# Mutating a minibinder against glycerol-3-phosphate cytidylyltransferase

The target is glycerol-3-phosphate cytidylyltransferase from Staphylococcus aureus.

Target sequence: MKRVITYGTYDLLHYGHIELLRRAREMGDYLIVALSTDEFNQIKHKKSYYDYEQRKMMLESIRYVDLVIPEKGWGQKEDDVEKFDVDVFVMGHDWEGEFDFLKDKCEVIYLKRTEGISTTKIKQELYGKDAK

Starting binder sequence: MTMIELMEAMKEAMKTKNKEALRALIKEYLKNGYLLETILEGLARQVSEKDQEAALDFIFEAEDEFEEEEAQ

Here is the predicted structure of the unmutated complex.
Amino acid sequence: MKRVITYGTYDLLHYGHIELLRRAREMGDYLIVALSTDEFNQIKHKKSYYDYEQRKMMLESIRYVDLVIPEKGWGQKEDDVEKFDVDVFVMGHDWEGEFDFLKDKCEVIYLKRTEGISTTKIKQELYGKDAK
Amino acid sequence: MTMIELMEAMKEAMKTKNKEALRALIKEYLKNGYLLETILEGLARQVSEKDQEAALDFIFEAEDEFEEEEAQ
């Protein structure tokens, strides 16, 4: 079993969240999402519309997500990688380099938005139709 | 400065407790449109656990100052 982990708040789920989760799931056989608790978000000065339990329920409804665990604080990532025998650690590209210290334990990947897929759809909507 | 250069400079300033440098670097990071969230864990890791709350308070004060300056 190849286990993948990713982290985030996942509030107000949208297409970009789903696409990230789909791409993360494709890197292995089992996707773990470590979901920021309300208390940890408060420490980060981050507000969410949905509370932790609501965000967890929404994530658990997504077919790409196999397990949701809480993210309660800084430094948890090393422990999670060891505890869950993680093979691939995935974050969005805005985090580039920040988790490279994990590379001695697992593969670390920073995902960019796939410009060709999204850009192509936007261009088709803007330029490929008679009615703009 | 590039995003990576700014991030590394902020970590060094945090580690050496250079508050003046850190404040200026945070403001430059924000001025370039970068998300503060992406550097918070990296900055927190530069100080002991007992010092993390004060460090975060300082970081958020710098953000507040930046936003006030931009609103004027």
């Amino acid at each position: 079993m190849k286990r993948v982990i990713t982290y985030g708040t996942y509030d107000l789920l949208h297409y970009g969240h789903i696409e990230l989760l789909r791409r993360a799931r494709e890197m292995g056989d089992y996707l773990i999402v470590a979901l920021s608790t309300d208390e940890f978000n408060q420490i980060k000065h981050k507000k969410s519309y949905y509370d932790y339990e609501q965000r967890k329920m929404m994530l658990e409804s997504i077919r790409y997500v196999d397990l949701v665990i809480p993210e309660k604080g800084w430094g948890q990532k090393e422990d999670d990688v060891e505890k869950f025998d993680v093979d691939v650690f995935v974050m969005g590209h805005d985090w580039e380099g920040e988790f490279d210290f994990l590379k001695d334990k697992c593969e670390v990947i920073y995902l960019k938005r796939t410009e060709g897929i999204s850009t192509t759809k936007i261009k088709q909507e803007l330029y490929g139709k008679d009615a703009k | 400065m590039t995003m990576i250069e700014l991030m590394e400079a902020m970590k060094e300033a945090m580690k050496t407790k250079n508050k003046e440098a850190l404040r200026a670097l945070i403001k430059e990071y924000l001025k370039n449109g970068y998300l503060l969230e992406t550097i918070l864990e990296g900055l927190a890791r530069q100080v002991s656990e007992k010092d993390q709350e004060a460090a975060l308070d300082f970081i958020f004060e710098a953000e507040d100052e930046f936003e006030e300056e931009e609103a004027q």

However plausible they look, all structures and binding effects here are predictions, not measurements.

## The binder's helices 1 and 4

Problem: With the starting binder as the reference, does the Q52H variant still hold onto the target as well as before?

Solution: Yes, it is predicted to hold about as well. The binder's Q52, on helix 4, only grazes the target's W74. A histidine ring could lie against a tryptophan, but this design has no reliable placement on the target to show whether it does. The reference is unchanged.

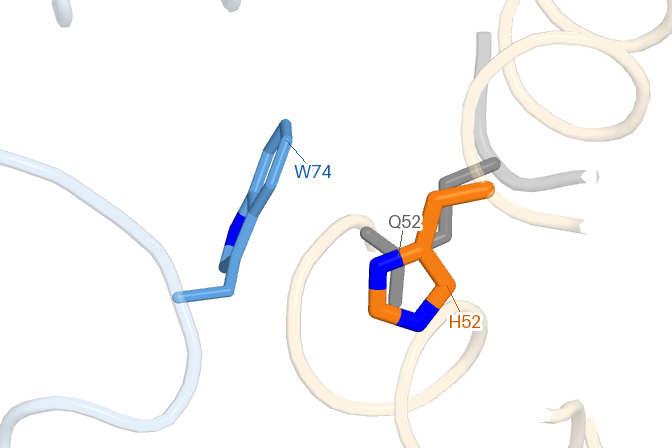
Q52H beside the target's W74, with the old side chain in gray, the new one in orange and the target in blue. The close-ups each come from a single predicted structure, whose polar contacts are dashed; only those that persist from model to model count as bonds in the text.

Problem: Is I4V/Q52H an upgrade?

Solution: No, it is computed to be more of a sidegrade. The binder's I4, on helix 1, has no lasting contact with the target, and Q52 is marginal. The new complex is too uncertain to reveal what the smaller valine or the histidine does, and the pair is not adopted.

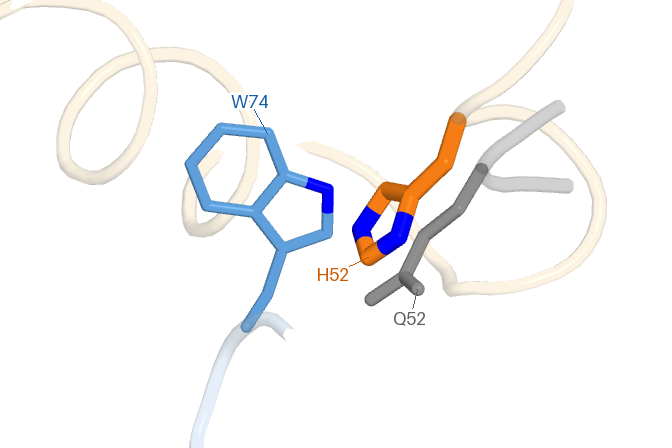
The Q52H mutation of I4V/Q52H, near the target's W74.

Problem: What is the predicted binding consequence of K11E/F60L?

Solution: Decline. In the reference, the binder's K11 on helix 1 forms a salt bridge with the target's E98, while F60 on helix 4 rests against the target's K44 and H45. Glutamate would turn attraction into repulsion, and leucine offers less surface than phenylalanine. Either could be responsible, but they change together and the binder's new position is uncertain. Both are dropped.

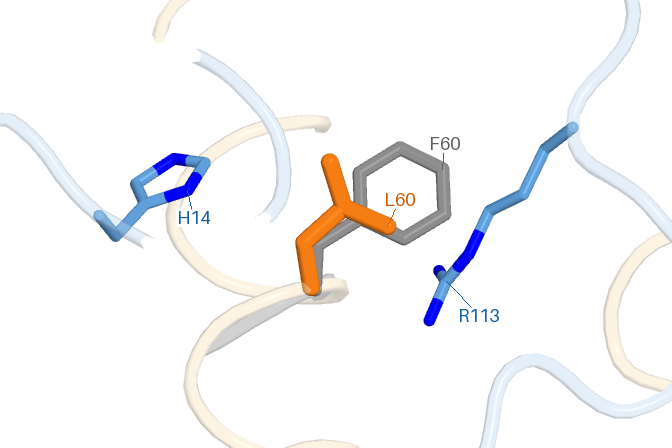
F60L with the target's H14 and R113, the old binder superimposed on the new pose.

## Helix 3 and its neighbours

Problem: Does the E41H variant keep its hold on the target?

Solution: No, it is predicted to hold on less well. The binder's E41, on helix 3, lies against the target's W74 and K77 and forms a salt bridge with that lysine. It also sits near the target's E71, a like charge. The histidine design yields no dependable pose, but losing the salt bridge plausibly costs more than easing the repulsion gains. E41 stays.

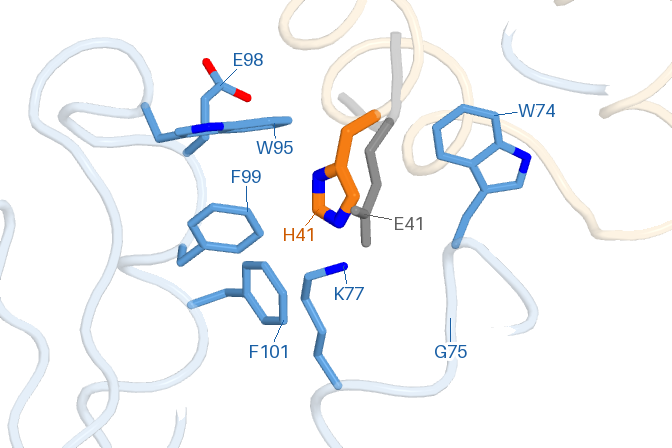
E41H among the target's W74, K77, W95, F99 and F101.

Problem: Would E37K count as an upgrade?

Solution: No, it is a predicted downgrade. The binder's E37, early in helix 3, makes salt bridges with the target's K44 and K46 and touches its W95. A lysine here would face positive charges with one of its own. Repulsion is the likely explanation, although no trustworthy structure of the variant confirms it, and the reference keeps E37.

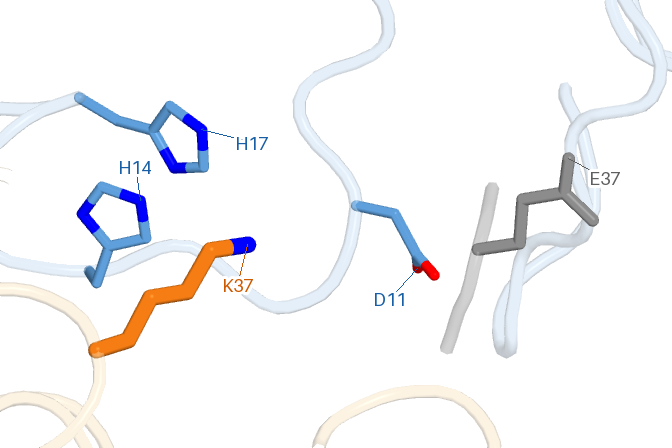
E37K with the target's D11, H14 and H17, the old binder overlaid on the new pose.

Problem: What verdict describes the modelled effect of I4N/E41W on binding?

Solution: Decline. Asparagine puts a polar group at binder position 4, which has no firm target contact, while tryptophan replaces the charged E41 with a bulky neutral ring. The resulting arrangement is unclear. Loss of the bridge to the target's K77 would fit both this design and E41H, though I4N may contribute. Neither mutation is kept.

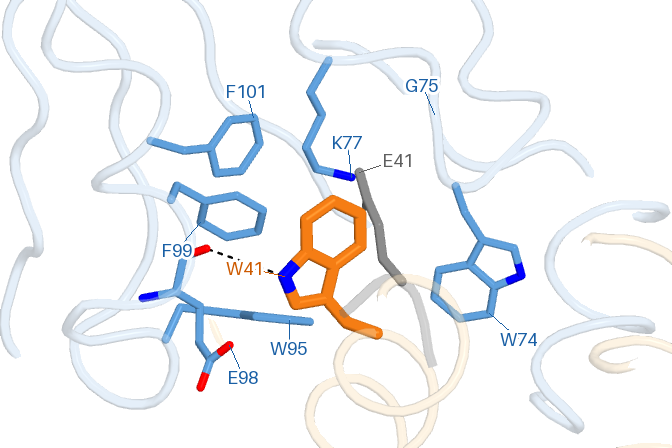
E41W surrounded by the target's W74, K77, W95, F99 and F101.

Problem: Does the T38I variant hold on as well as the reference?

Solution: Yes, and it is predicted to do even better. The binder's T38, on helix 3, sits against the target's D94 and W95. Isoleucine keeps those contacts and also reaches the target's E98. Like threonine it branches at the beta carbon, next to the backbone, but it is wholly nonpolar, which probably suits the tryptophan better.

The surrounding contacts shift too. The binder's L35, E37 and E41 gain packing against the target's D94, K44 and W95, respectively. Meanwhile E37 and E41 stop packing against the target's K46 and K77, and the binder's R45 loses a salt bridge to the target's E78. This design becomes the reference.

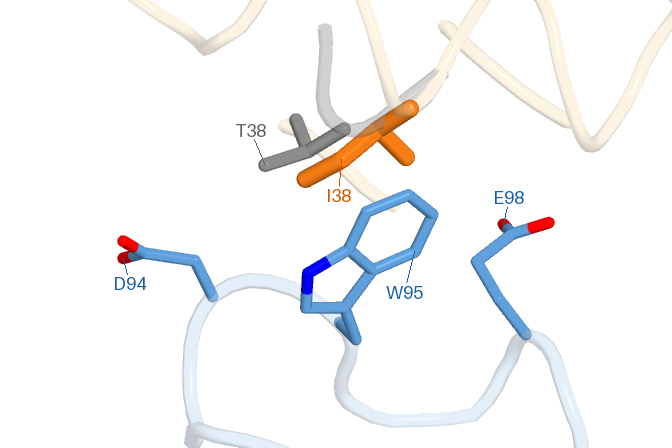
T38I next to the target's D94, W95 and E98.

Problem: Is E41F/D64E an upgrade on this new reference?

Solution: No, the prediction is probably a downgrade. Phenylalanine at binder position 41 keeps the glutamate's contacts with the target's W74, W95 and F99 and adds F101, but gives up the salt bridge to K77. The binder's R45 also loses its salt bridge and backbone hydrogen bond to the target's E98.

On helix 4, position 64 makes no stable contact before or after, although the binder's E67 gains a bridge to the target's K132. The extra aromatic packing seems not to repay the lost polar interactions, and the reference stands.

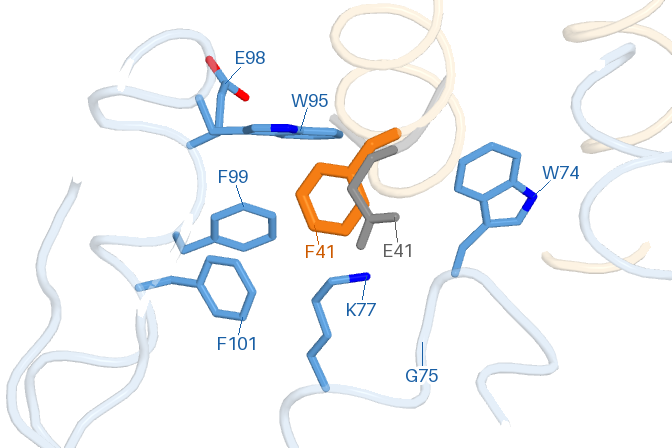
E41F amid the target's W74, K77, W95, E98, F99 and F101.

Problem: Which word sums up the expected binding consequence of L40E/F60Q?

Solution: Decline, and a large one. The binder's L40 on helix 3 leans on the target's K44 and W74, and its F60 covers the target's K44 and H45. Glutamate might seem a good partner for lysine, but lysine also has a long hydrocarbon stem. Making both binder residues polar probably spoils a hydrophobic patch, though the design has no convincing pose and the separate effects are unknown. It is discarded.

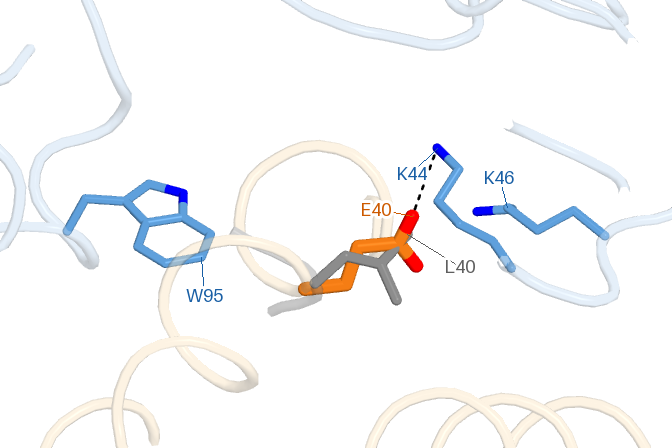
L40E with the target's K44, K46 and W95, the old binder superimposed on the new pose.

Problem: Does the I38L/E41V variant grip the target as well as before?

Solution: No, its predicted hold is far weaker. Leucine moves the branch point of the binder's I38, which fits against the target's D94, W95 and E98. Valine shortens position 41 and removes the charge that pairs with the target's K77. With no reliable complex, the loss cannot be divided between the mutations, though it agrees with the other replacements of E41. Neither goes forward.

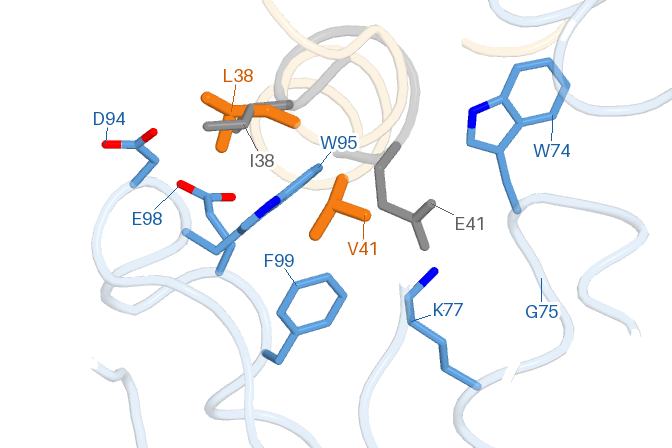
I38L/E41V near the target's W74, K77, D94, W95, E98 and F99.

Problem: Does Y34G/I38V amount to an upgrade?

Solution: Yes, it is a large predicted upgrade. Binder position 34, in the loop before helix 3, has no persistent target contact as tyrosine or as glycine. At position 38, valine stays against the target's W95 but no longer reaches D94 or E98.

These contacts do not explain so large a gain. Glycine may let the loop bend more easily, or the compact valine may seat the helix better, but neither is tested alone. Both enter the reference.

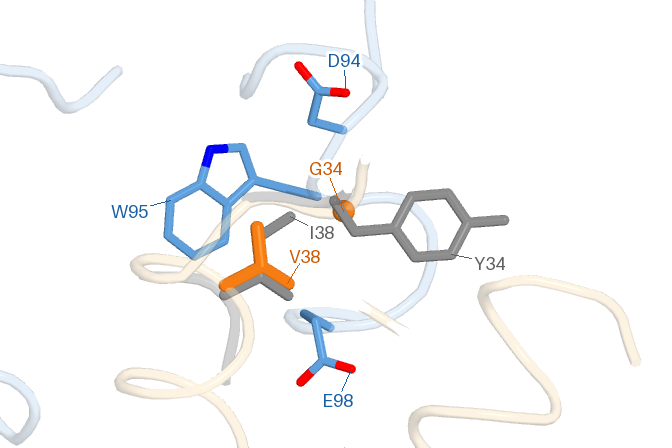
Y34G/I38V with the target's D94, W95 and E98.

## The rim of the interface and beyond

Problem: What is the computed binding consequence of I4V/Q52H on the present reference?

Solution: Improvement. The binder's I4 now just brushes the target's E96, and its Q52 just brushes W74 of the target. After mutation, V4 and H52 each settle against those partners, and this closer fit may account for the gain, although neither can be credited separately.

The same pair makes little difference to the starting binder, so its value appears to depend on the changes at positions 34 and 38. This time it is carried forward.

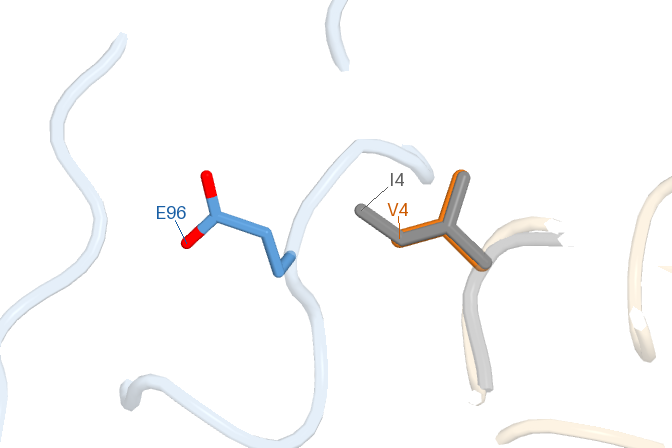
The I4V mutation of I4V/Q52H, beside the target's E96.

Problem: Does the A55V variant still hold onto the target as well?

Solution: Yes, and its modelled hold is better still. Binder position 55, on helix 4, has no consistent target contact with either side chain, so the contacts offer no explanation. The larger valine might fill space within the binder and steady the neighbouring H52 and L56, but that is conjecture. A55V joins the reference.

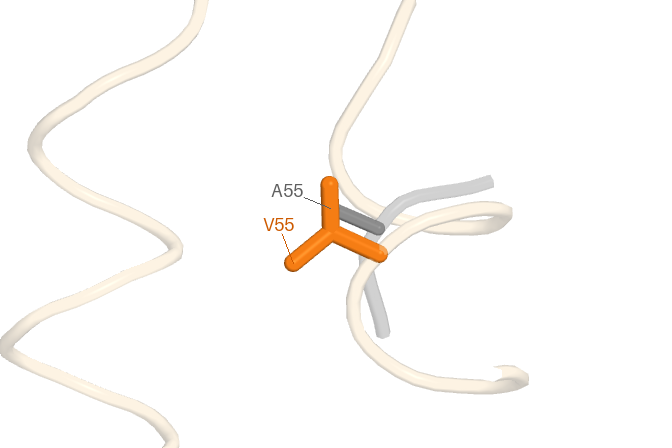
A55V, with no target residue near enough to draw.

Problem: Is K31R/D64E an upgrade?

Solution: No, the prediction is closer to a sidegrade. The binder's K31 on helix 2 and D64 on helix 4 each give way to a residue of the same charge, and neither position engages the target before or after. The binder's R45 picks up a contact with the target's F99, to no clear benefit. The reference is retained.

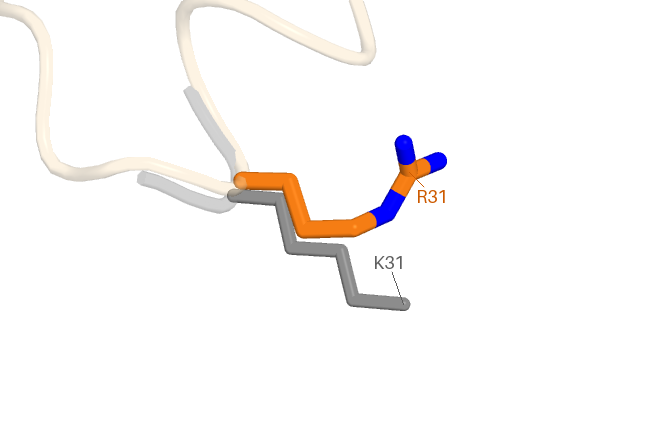
K31R, with no target residue close enough to show.

## The whole interface

The best design carries I4V/Y34G/T38V/Q52H/A55V. It is predicted to bind far better than the starting binder, and its interface is modelled with confidence.

Final binder sequence: MTMVELMEAMKEAMKTKNKEALRALIKEYLKNGGLLEVILEGLARQVSEKDHEAVLDFIFEAEDEFEEEEAQ

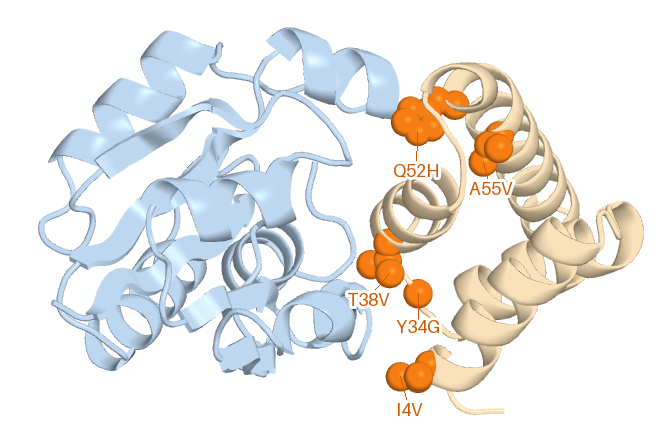
The final complex, with the target in pale blue, the binder in pale orange and the side chains that differ from the start as orange spheres.

The predictions favor a binder whose helix 3 covers the target's W74 and W95 while pairing acids with the nearby lysines. That means glutamate at binder position 37 for the target's K44 and K46, and at 41 for its K77. Position 38 does best with a nonpolar, beta-branched side chain, particularly valine accompanied by glycine at 34.

Around this core, the favored binder keeps the hydrophobic L40, A44 and L56 against the target's W74, and F60 against its K44 and H45. The binder's K11 and R45 supply positive charges for the target's E98. At the binder's rim, V4 and H52 help as a pair once G34 and V38 are present, and V55 helps without a direct contact.

The predictions disfavor reversing the charge of the binder's E37 or replacing its E41, even with an aromatic ring. On the evidence of paired mutations only, they also argue against K11E with F60L, and against making both L40 and F60 polar.